Mutating a minibinder against an endoribonuclease L-PSP/chorismate mutase-like protein

Our target is an endoribonuclease L-PSP/chorismate mutase-like protein from leotiomyceta.

Target sequence: MSSLLYTIDPPGPNGQASETYHYSQSVTLPSGIIKVSGQGGWDSSHSFPSDMKSQIDLAFANVDRVLQSHGLRGWEDVYLWRSYAVGMDEAMQYLVPKIRERVPAHRPVWTALSVPRLGLEEMLIEIEVEAFAPPKRE

Starting binder sequence: SEEAEALLAEVEALHEQVQAMSKQLLRESTDEDVRNMARVVSSAADNILELARASDEIEDLQTQVYIKEIAIERLKQIQEFLAALQ

Predicted starting complex, target first:
């Protein structure tokens, strides 16, 4: 019996993806850490806009959505993120302004990588995060 | 809407059940990881309920319903998890 909480989204494109590819959307640890599977720039129908900027906007929103479904504020609670981009120069020009706009008073630790391809051909960006959800005091 | 009201009532009922289960685990378990998970999911359940209640302010009914539906799913996942820890 695991003392870790693995979660997937309800039926719909995200839930179907978890079933199809055999993975969880997130895991919650006893420390209060929540680790979230990489979020791409897909919309609610799991379609991808063709440009890097729109995909980055959606990936940021998807991170917020998953974390908020667990009761967190969103990016405010992220302490570590990793960005994986097809085309680093373009991605970097947008990623920095995006995080600064979203959380101007918060600077989570960051690793940025360029990759030749992501898990789906249409993906230009994938963002993996870890967040902290402090335990309730008794 | 009648649908949104029913969904929120379900969120509140699940929240109450989760909190009762968490409290029982904290009374009975000596496993510190189990105790810590009970505290973590209790806090998450409070925040999930707060978000579901706040969603009443959202004008778009589809968005409001979606938020309440995912709250229900998360609370059910927490409930199943807590039951497995007992």
């Amino acid at each position: 019996m695991s003392s870790l909480l693995y979660t997937i989204d309800p039926p719909g494109p995200n839930g179907q993806a978890s079933e199809t590819y055999h993975y969880s959307q997130s895991v919650t640890l006893p420390s209060g850490i929540i680790k979230v599977s990489g979020q791409g720039g897909w919309d609610s129908s799991h379609s991808f806009p063709s440009d890097m900027k729109s995909q980055i906007d959606l990936a940021f929103a998807n991170v917020d959505r998953v974390l908020q479904s667990h009761g967190l504020r969103g990016w405010e609670d992220v302490y570590l993120w990793r960005s994986y981009a097809v085309g680093m120069d373009e991605a970097m020009q947008y990623l920095v302004p995006k995080i600064r706009e979203r959380v101007p008073a918060h600077r989570p630790v960051w690793t940025a990588l360029s990759v030749p391809r992501l898990g789906l051909e249409e993906m230009l960006i994938e963002i993996e995060v870890e967040a902290f959800a402090p335990p309730k005091r008794e | 809407s009648e649908e949104a009201e029913a969904l929120l009532a379900e969120v509140e009922a699940l929240h109450e059940q989760v909190q009762a289960m968490s409290k029982q685990l904290l009374r009975e378990s000596t496993d510190e990881d189990v105790r810590n998970m009970a505290r973590v999911v209790s806090s998450a359940a409070d925040n999930i309920l707060e978000l579901a209640r706040a969603s009443d302010e959202i004008e778009d009914l589809q968005t409001q319903v979606y938020i309440k539906e995912i709250a229900i799913e998360r609370l059910k996942q927490i409930q199943e998890f807590l039951a497995a820890l007992q």

All the structures and binding effects we discuss come from computation, and none has been measured.

We begin with two mutations in the binder's second helix, serine 43 to valine and asparagine 47 to aspartate. Together they are predicted to destabilize the complex strongly. Ser43 rests against the target's Lys136, a contact valine does not keep. Asn47 hydrogen-bonds to the backbone of the target's Gly71, whereas aspartate stays alongside without bonding, perhaps because it has no side-chain hydrogen to donate. The starting design remains the parent sequence, the one we build on until a variant improves on it.

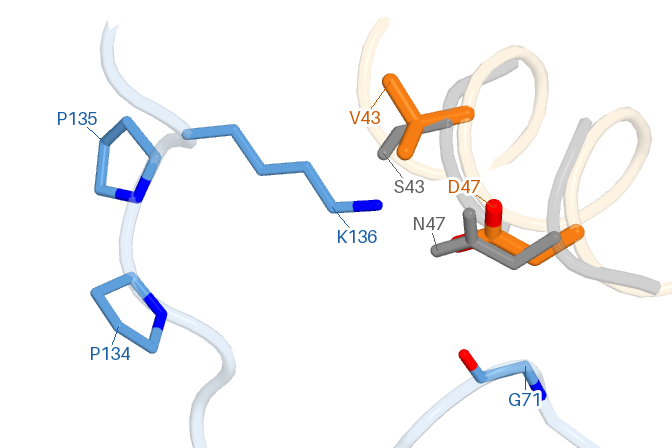
Asparagine 47 to aspartate and serine 43 to valine near the target's Gly71 and Lys136, with old side chains in gray, new ones in orange and target residues in blue. Each close-up shows one of several predicted models, with close polar atoms joined by dashes; a bond that most other predictions lack is treated as absent in the text.

Step two changes arginine 74 to valine and alanine 84 to valine, and the predicted destabilization is large. The variant cannot be placed reliably on the target. Ala84 has no lasting contact, but Arg74, in the third helix, forms a salt bridge with the target's Asp9 and hydrogen-bonds to its Ser69 and Ile8 backbone. A valine side chain can do none of this, making it the likelier cause.

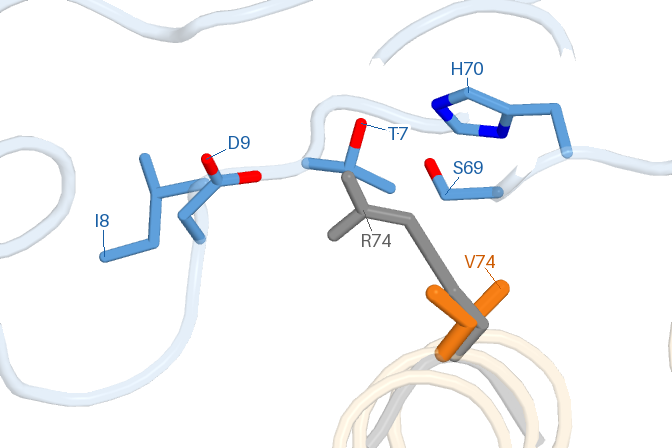
Arginine 74 to valine, overlaid on the parent's pose, with the target's Ile8, Asp9, Ser69 and His70.

Next we take valine 40 to methionine, serine 43 to glycine, alanine 44 to lysine and phenylalanine 81 to isoleucine. This set is expected to destabilize the complex severely, and its position on the target is uncertain. In the parent, Val40 fits against the target's Gly32 and Pro135, Ala44 grazes its His70 and Gly71, and Phe81 covers its Ser3, Leu4 and Leu5. Longer side chains at 40 and 44 may crowd the interface, while glycine tends to loosen a helix.

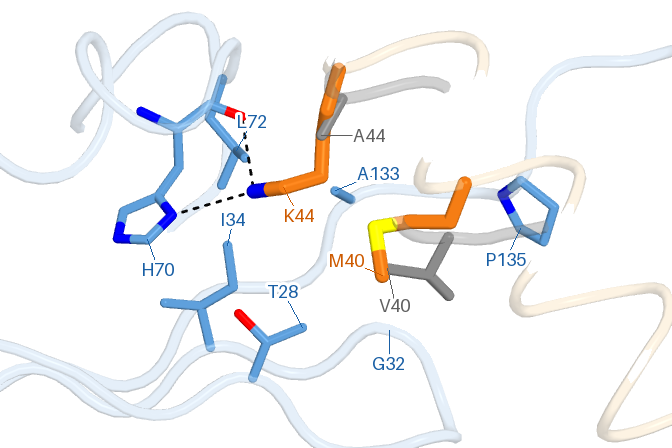
Valine 40 to methionine and alanine 44 to lysine, with the target's Gly32, His70 and Pro135.

Step four combines leucine 26 to valine, asparagine 36 to serine, isoleucine 48 to methionine and tyrosine 66 to phenylalanine. The prediction is a less stable complex. Ser36 still meets the target's Pro30, and Met48 its His70, but Phe66 loses the tyrosine's contact with target Arg65. The binder's unchanged Asn47 also lets go of Gly71, so the cost may partly lie in disturbing a neighbor.

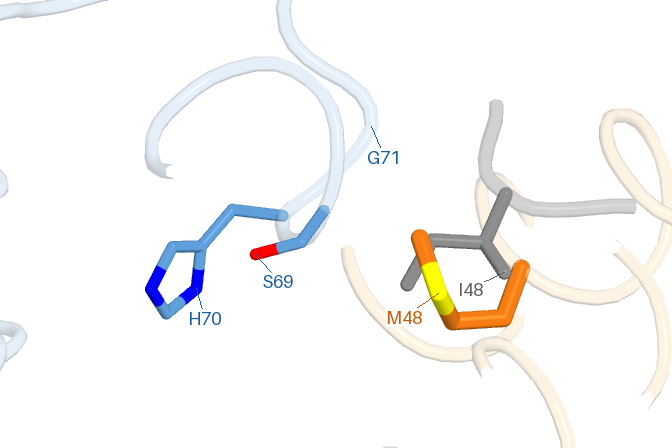
Isoleucine 48 to methionine beside the target's Ser69, His70 and Gly71.

Now consider leucine 26 to glutamate, asparagine 36 to histidine, methionine 37 to leucine and valine 40 to glutamine. They are predicted to destabilize the complex greatly, with no dependable binding arrangement. The parent's Asn36, Met37 and Val40 gather around the target loop carrying Pro30 and Gly32, and Met37 reaches Ser3, Thr28 and Leu29 as well. Reshaping all three probably spoils that fit.

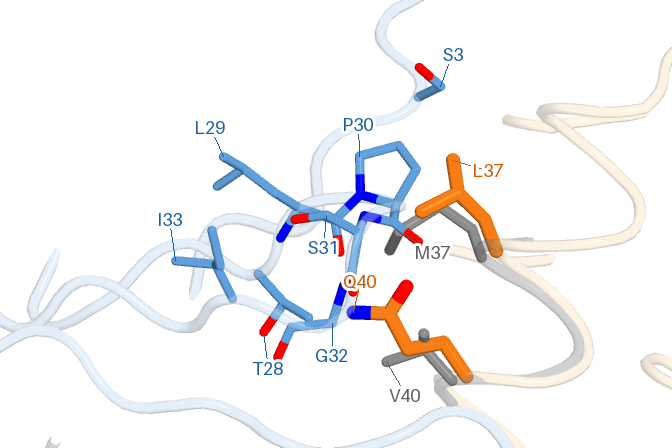
Valine 40 to glutamine and methionine 37 to leucine, overlaid on the parent's pose, with the target's Ser3 and Thr28 through Ile33.

In step six, we mutate alanine 44 to valine and glutamine 77 to tyrosine, and predicted stability falls sharply. Val44 now presses on the target's His70, while the binder's Arg74 loses touch with it. Tyr77 lies against target Thr7 and Ile8 but lacks the glutamine's hydrogen bond to the Ile8 backbone. Extra bulk seems a poor substitute for that bond.

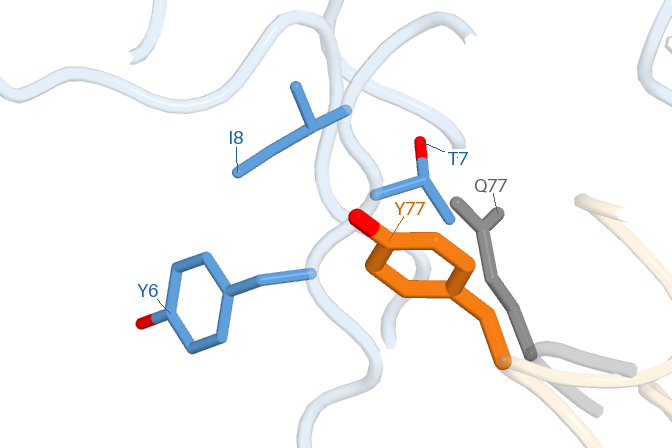
Glutamine 77 to tyrosine beside the target's Tyr6, Thr7 and Ile8.

Step seven brings arginine 39 to glutamate, isoleucine 58 to alanine, arginine 74 to leucine and phenylalanine 81 to methionine. A large destabilization is predicted, and the binder has no well-defined placement. Ile58 lies away from the interface, but the parent's Arg39 pairs with target Glu138, which glutamate would tend to repel. Leucine at 74, like valine, offers nothing to bond with target Ser69.

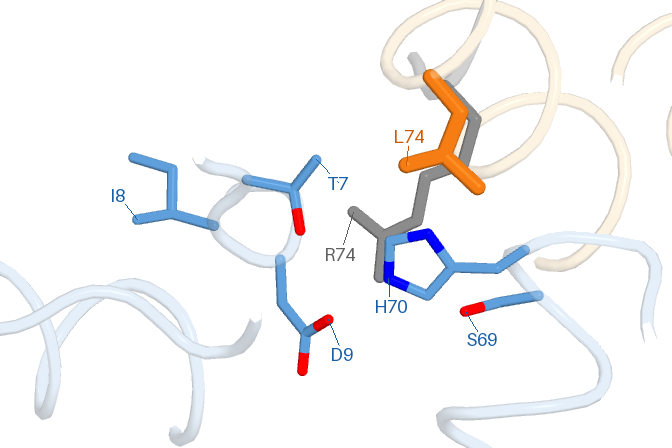
Arginine 74 to leucine, with the target's Ile8, Asp9, Ser69 and His70.

We then try methionine 37 to leucine, arginine 39 to glutamate, glutamate 57 to aspartate and tyrosine 66 to tryptophan. These are computed to destabilize the complex heavily. Leu37 keeps the target's Ser3 and Pro30 but misses Thr28 and Leu29, suggesting that methionine's unbranched reach matters. Glu39 gives up the salt bridge to target Glu138 and the backbone hydrogen bond to Lys136. Trp66 still meets target Arg65, and position 57 stays clear of the interface.

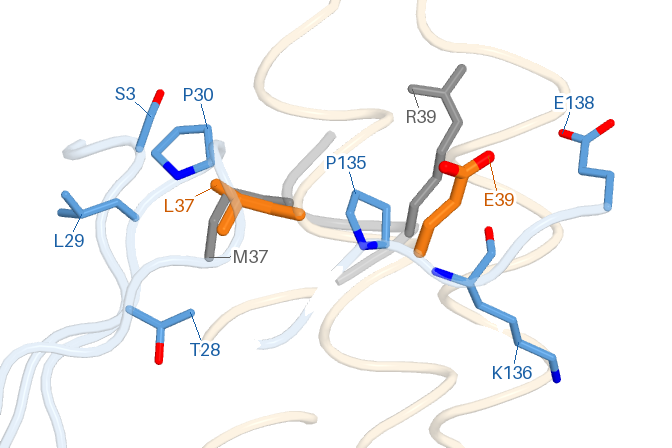
Methionine 37 to leucine and arginine 39 to glutamate, with the target's Thr28, Leu29, Pro30, Lys136 and Glu138.

Step nine pairs methionine 37 to lysine with arginine 74 to histidine, for a steep predicted loss of stability. No trustworthy arrangement emerges, so we reason from the parent. Lysine would bring charge against the target's nonpolar Leu29 and Pro30, and histidine's rigid ring may not present its nitrogens suitably to target Ser69.

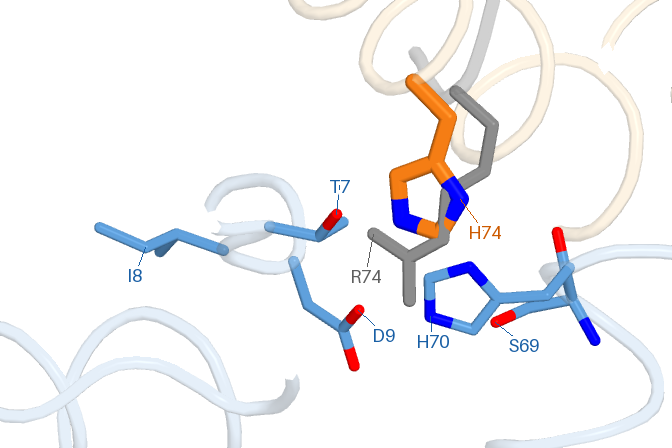
Arginine 74 to histidine, with the target's Ile8, Asp9, Ser69 and His70.

Next come leucine 51 to tyrosine and glutamate 73 to serine. The pair is predicted to stabilize the complex. Leu51 simply leans on the target's Gln68, a polar helix residue, and tyrosine keeps that contact while adding a hydrogen bond. The smaller Ser73 still touches target Pro10. The new bond is a plausible explanation, though we cannot separate the two mutations. Both go into the parent sequence.

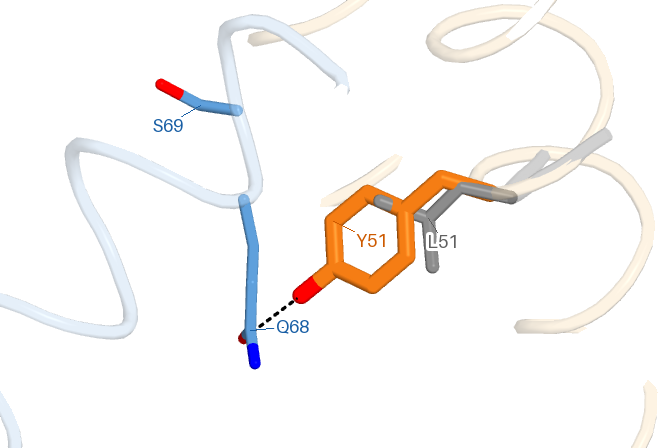
Leucine 51 to tyrosine beside the target's Gln68 and Ser69.

On this new parent, aspartate 33 to serine and aspartate 46 to asparagine are predicted to destabilize the complex. Ser33 no longer rests on the target's Pro30. Nearby, the binder's Asn36 loses Pro30 too, and Met37 loses Thr28 and Leu29, so the hold on this loop appears to slacken. Asn46 gives up only a faint contact with target Lys136.

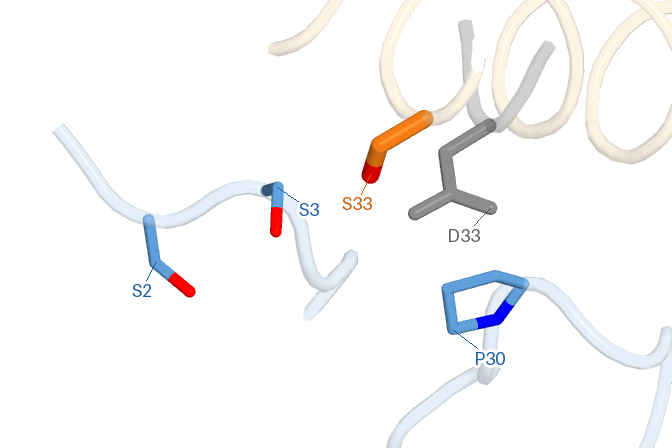
Aspartate 33 to serine, with the target's Ser2, Ser3 and Pro30.

Step twelve changes asparagine 47 to glutamate and arginine 74 to glutamate. The complex is expected to be far less stable, and its geometry is left in doubt. The parent uses these side chains to hydrogen-bond with the target's Ser69, His70 and Gly71. Charged glutamates cannot donate such bonds, and Glu74 would also put negative charge near target Asp9.

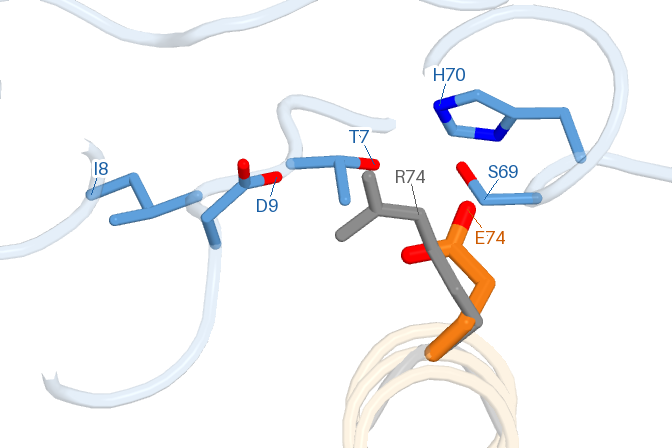
Arginine 74 to glutamate, overlaid on the parent's pose, with the target's Asp9, Ser69 and His70.

With asparagine 36 to isoleucine and methionine 37 to arginine, we get a large predicted destabilization. Ile36 keeps the target's Pro30. Arg37 gains hydrogen bonds to the backbone of target Ser2 and Ser3 but abandons Thr28 and Leu29, while the binder's Asp33 and Val40 come off Pro30 and Gly32. Bonds to a chain end apparently do not repay the lost fit against this loop.

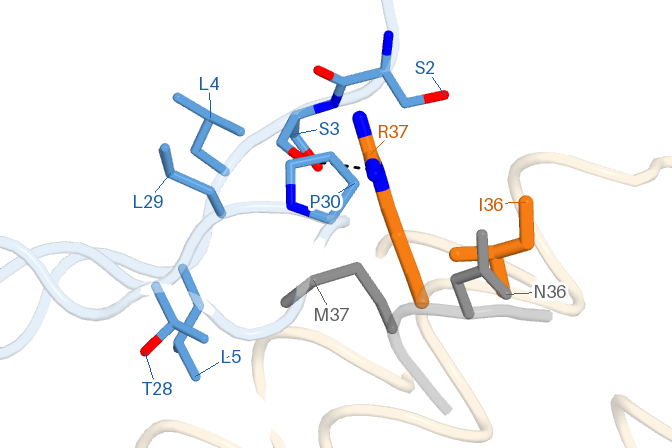
Methionine 37 to arginine and asparagine 36 to isoleucine, with the target's Ser2, Ser3, Thr28, Leu29 and Pro30.

Step fourteen takes alanine 54 to glycine, isoleucine 70 to glutamate, arginine 74 to asparagine and phenylalanine 81 to histidine. Together they are predicted to stabilize the complex. Glu70 keeps the isoleucine's contacts with target Pro10 and Ser69 and adds a salt bridge to Arg65, although it sits near the like-charged Asp9. Asn74 gives up the salt bridge to Asp9 but hydrogen-bonds to Ser69, including its backbone. His81 bonds to the target's Ser3 backbone and still touches Leu5, while Gly54 makes no lasting contact.

So position 74 can do without positive charge, at least in this company, and well-placed hydrogen bonding may be what it needs. No single mutation can take the credit, and all four join the parent sequence.

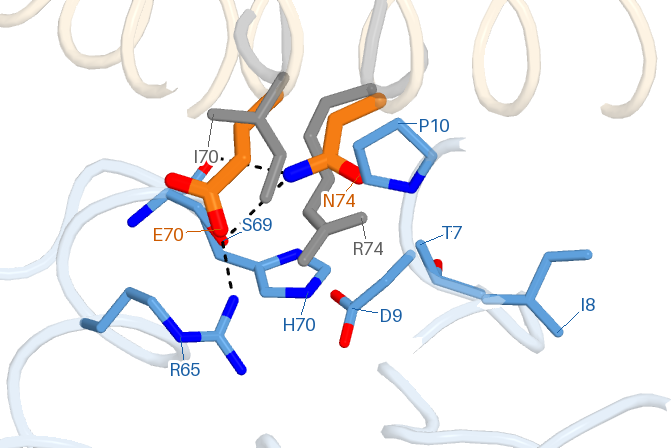
Arginine 74 to asparagine and isoleucine 70 to glutamate, with the target's Asp9, Pro10, Arg65 and Ser69.

From there, isoleucine 48 to threonine and glutamate 70 to glutamine are predicted to destabilize the complex substantially. The smaller Thr48 only skims the target's His70. Gln70 removes the unfavorable charge pairing with target Asp9, but also loses Arg65. Either the nonpolar contact or the salt bridge, or both, seems to matter more than that relief.

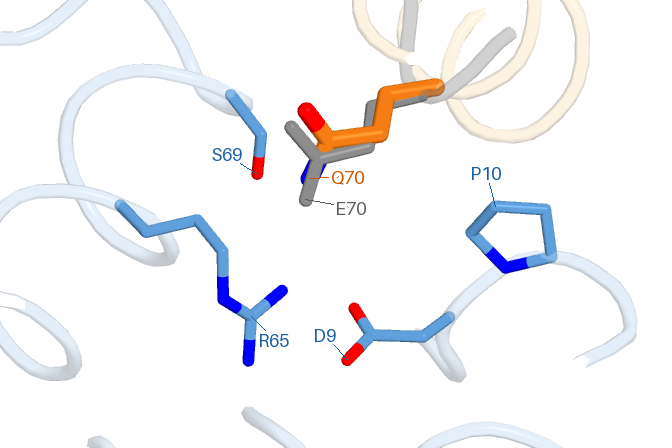
Glutamate 70 to glutamine, with the target's Asp9, Pro10, Arg65 and Ser69.

In step sixteen, asparagine 36 to glycine and tyrosine 51 to glutamate lower the predicted stability. Gly36 has no side chain to lay against the target's Pro30, and Glu51 keeps none of the tyrosine's hold on Gln68. A new salt bridge from the binder's Arg35 to target Glu138 evidently does not make up the difference.

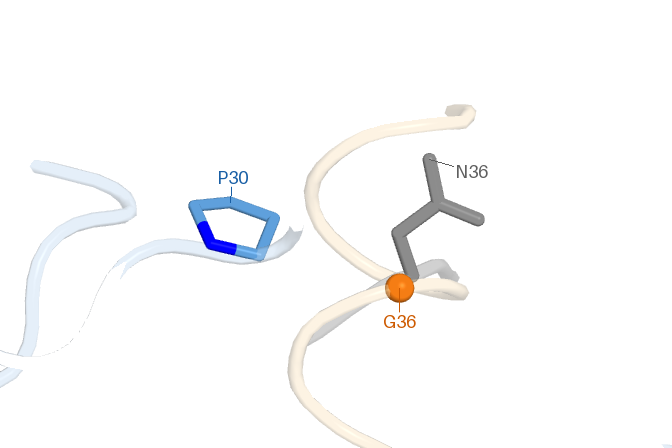
Asparagine 36 to glycine beside the target's Pro30.

We turn to glutamine 62 to glutamate and isoleucine 67 to threonine, which are predicted to stabilize the complex. Neither third-helix position holds a contact with the target before or after. Elsewhere, the binder's Glu70 no longer sits close to target Asp9, and Tyr51 trades its hydrogen bond to Gln68 for contact with Ser69. A small repositioning is possible, but the contacts do not really explain the gain. The parent sequence takes both mutations.

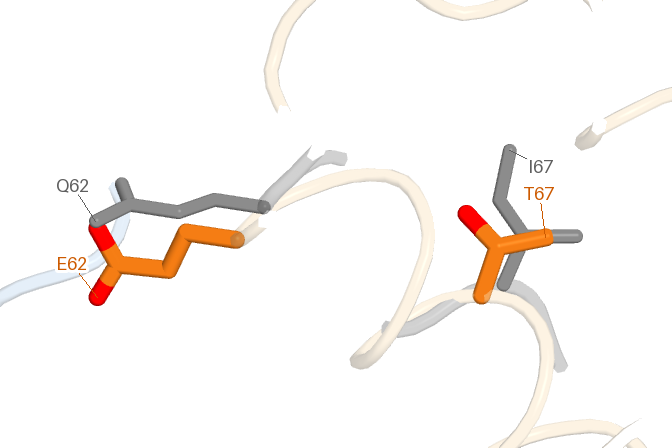
Glutamine 62 to glutamate and isoleucine 67 to threonine, with no target residue near enough to draw.

Step eighteen combines valine 40 to isoleucine, tyrosine 66 to tryptophan, glutamate 70 to leucine and histidine 81 to methionine. The predicted result is a much less stable complex. Ile40 adds contact with target Pro135, though the binder's Met37 loses Thr28. The other three retain some contact but shed polar links to the target: Tyr66's hydrogen bond to Asn14, Glu70's salt bridge to Arg65 and His81's bond to Ser3. Nonpolar surface seems unable to replace these.

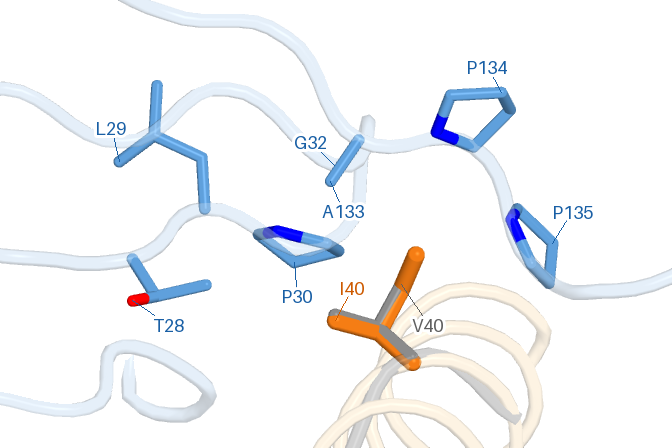
Valine 40 to isoleucine, with the target's Thr28, Pro30, Gly32 and Pro135.

Then we make leucine 26 to tyrosine, serine 43 to histidine, alanine 44 to valine and aspartate 46 to glutamate. This set is predicted to destabilize the complex. His43 bonds to the target's Pro134 backbone and leans on Lys136, Val44 meets His70, Glu46 brushes Lys136, and Tyr26 stays out of contact. These added contacts do not account for the decline, although every enlargement of Ala44 has come with a loss.

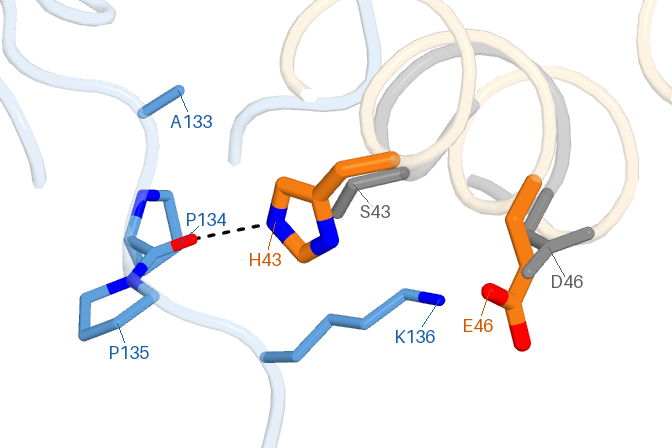
Serine 43 to histidine and aspartate 46 to glutamate, with the target's Pro134, Pro135 and Lys136.

The best design overall is the one from step seventeen, carrying Tyr51, Gly54, Glu62, Thr67, Glu70, Ser73, Asn74 and His81. Its complex is predicted to be far more stable than the starting one, and its interface is modelled with confidence.

Final binder sequence: SEEAEALLAEVEALHEQVQAMSKQLLRESTDEDVRNMARVVSSAADNILEYARGSDEIEDLETQVYTKEEAISNLKQIQEHLAALQ

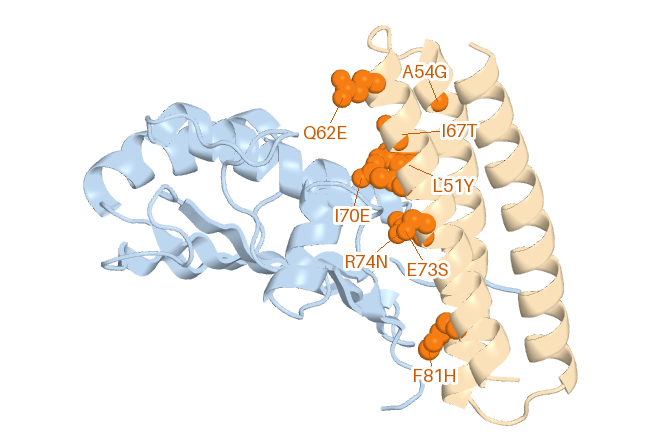
The whole final complex, with the target in pale blue, the binder in pale orange and side chains that differ from the start as orange spheres.

What does this target want from a binder? Every step changed several residues, so the advice for each position is an inference. On the second helix, the predictions favor a close fit around the target's Thr28 to Gly32, with flexible, nonpolar Met37 and compact Val40, supported by Asp33 and Asn36 against Pro30. Further along, they favor a small residue at 44, a hydrogen-bond donor such as Asn47 for target Gly71, nonpolar Ile48 against His70, and aromatic Tyr51 over Gln68 and Ser69.

On the third helix, they favor polar side chains with specific target partners: Tyr66 for Asn14, negatively charged Glu70 for Arg65, Asn74 for Ser69, Gln77 for the Ile8 backbone and His81 for the Ser3 backbone. They argue against charge or branching at 37, added bulk at 40 and 44, acidic residues at 47 and 74, and trading the third helix's polar links for nonpolar contact.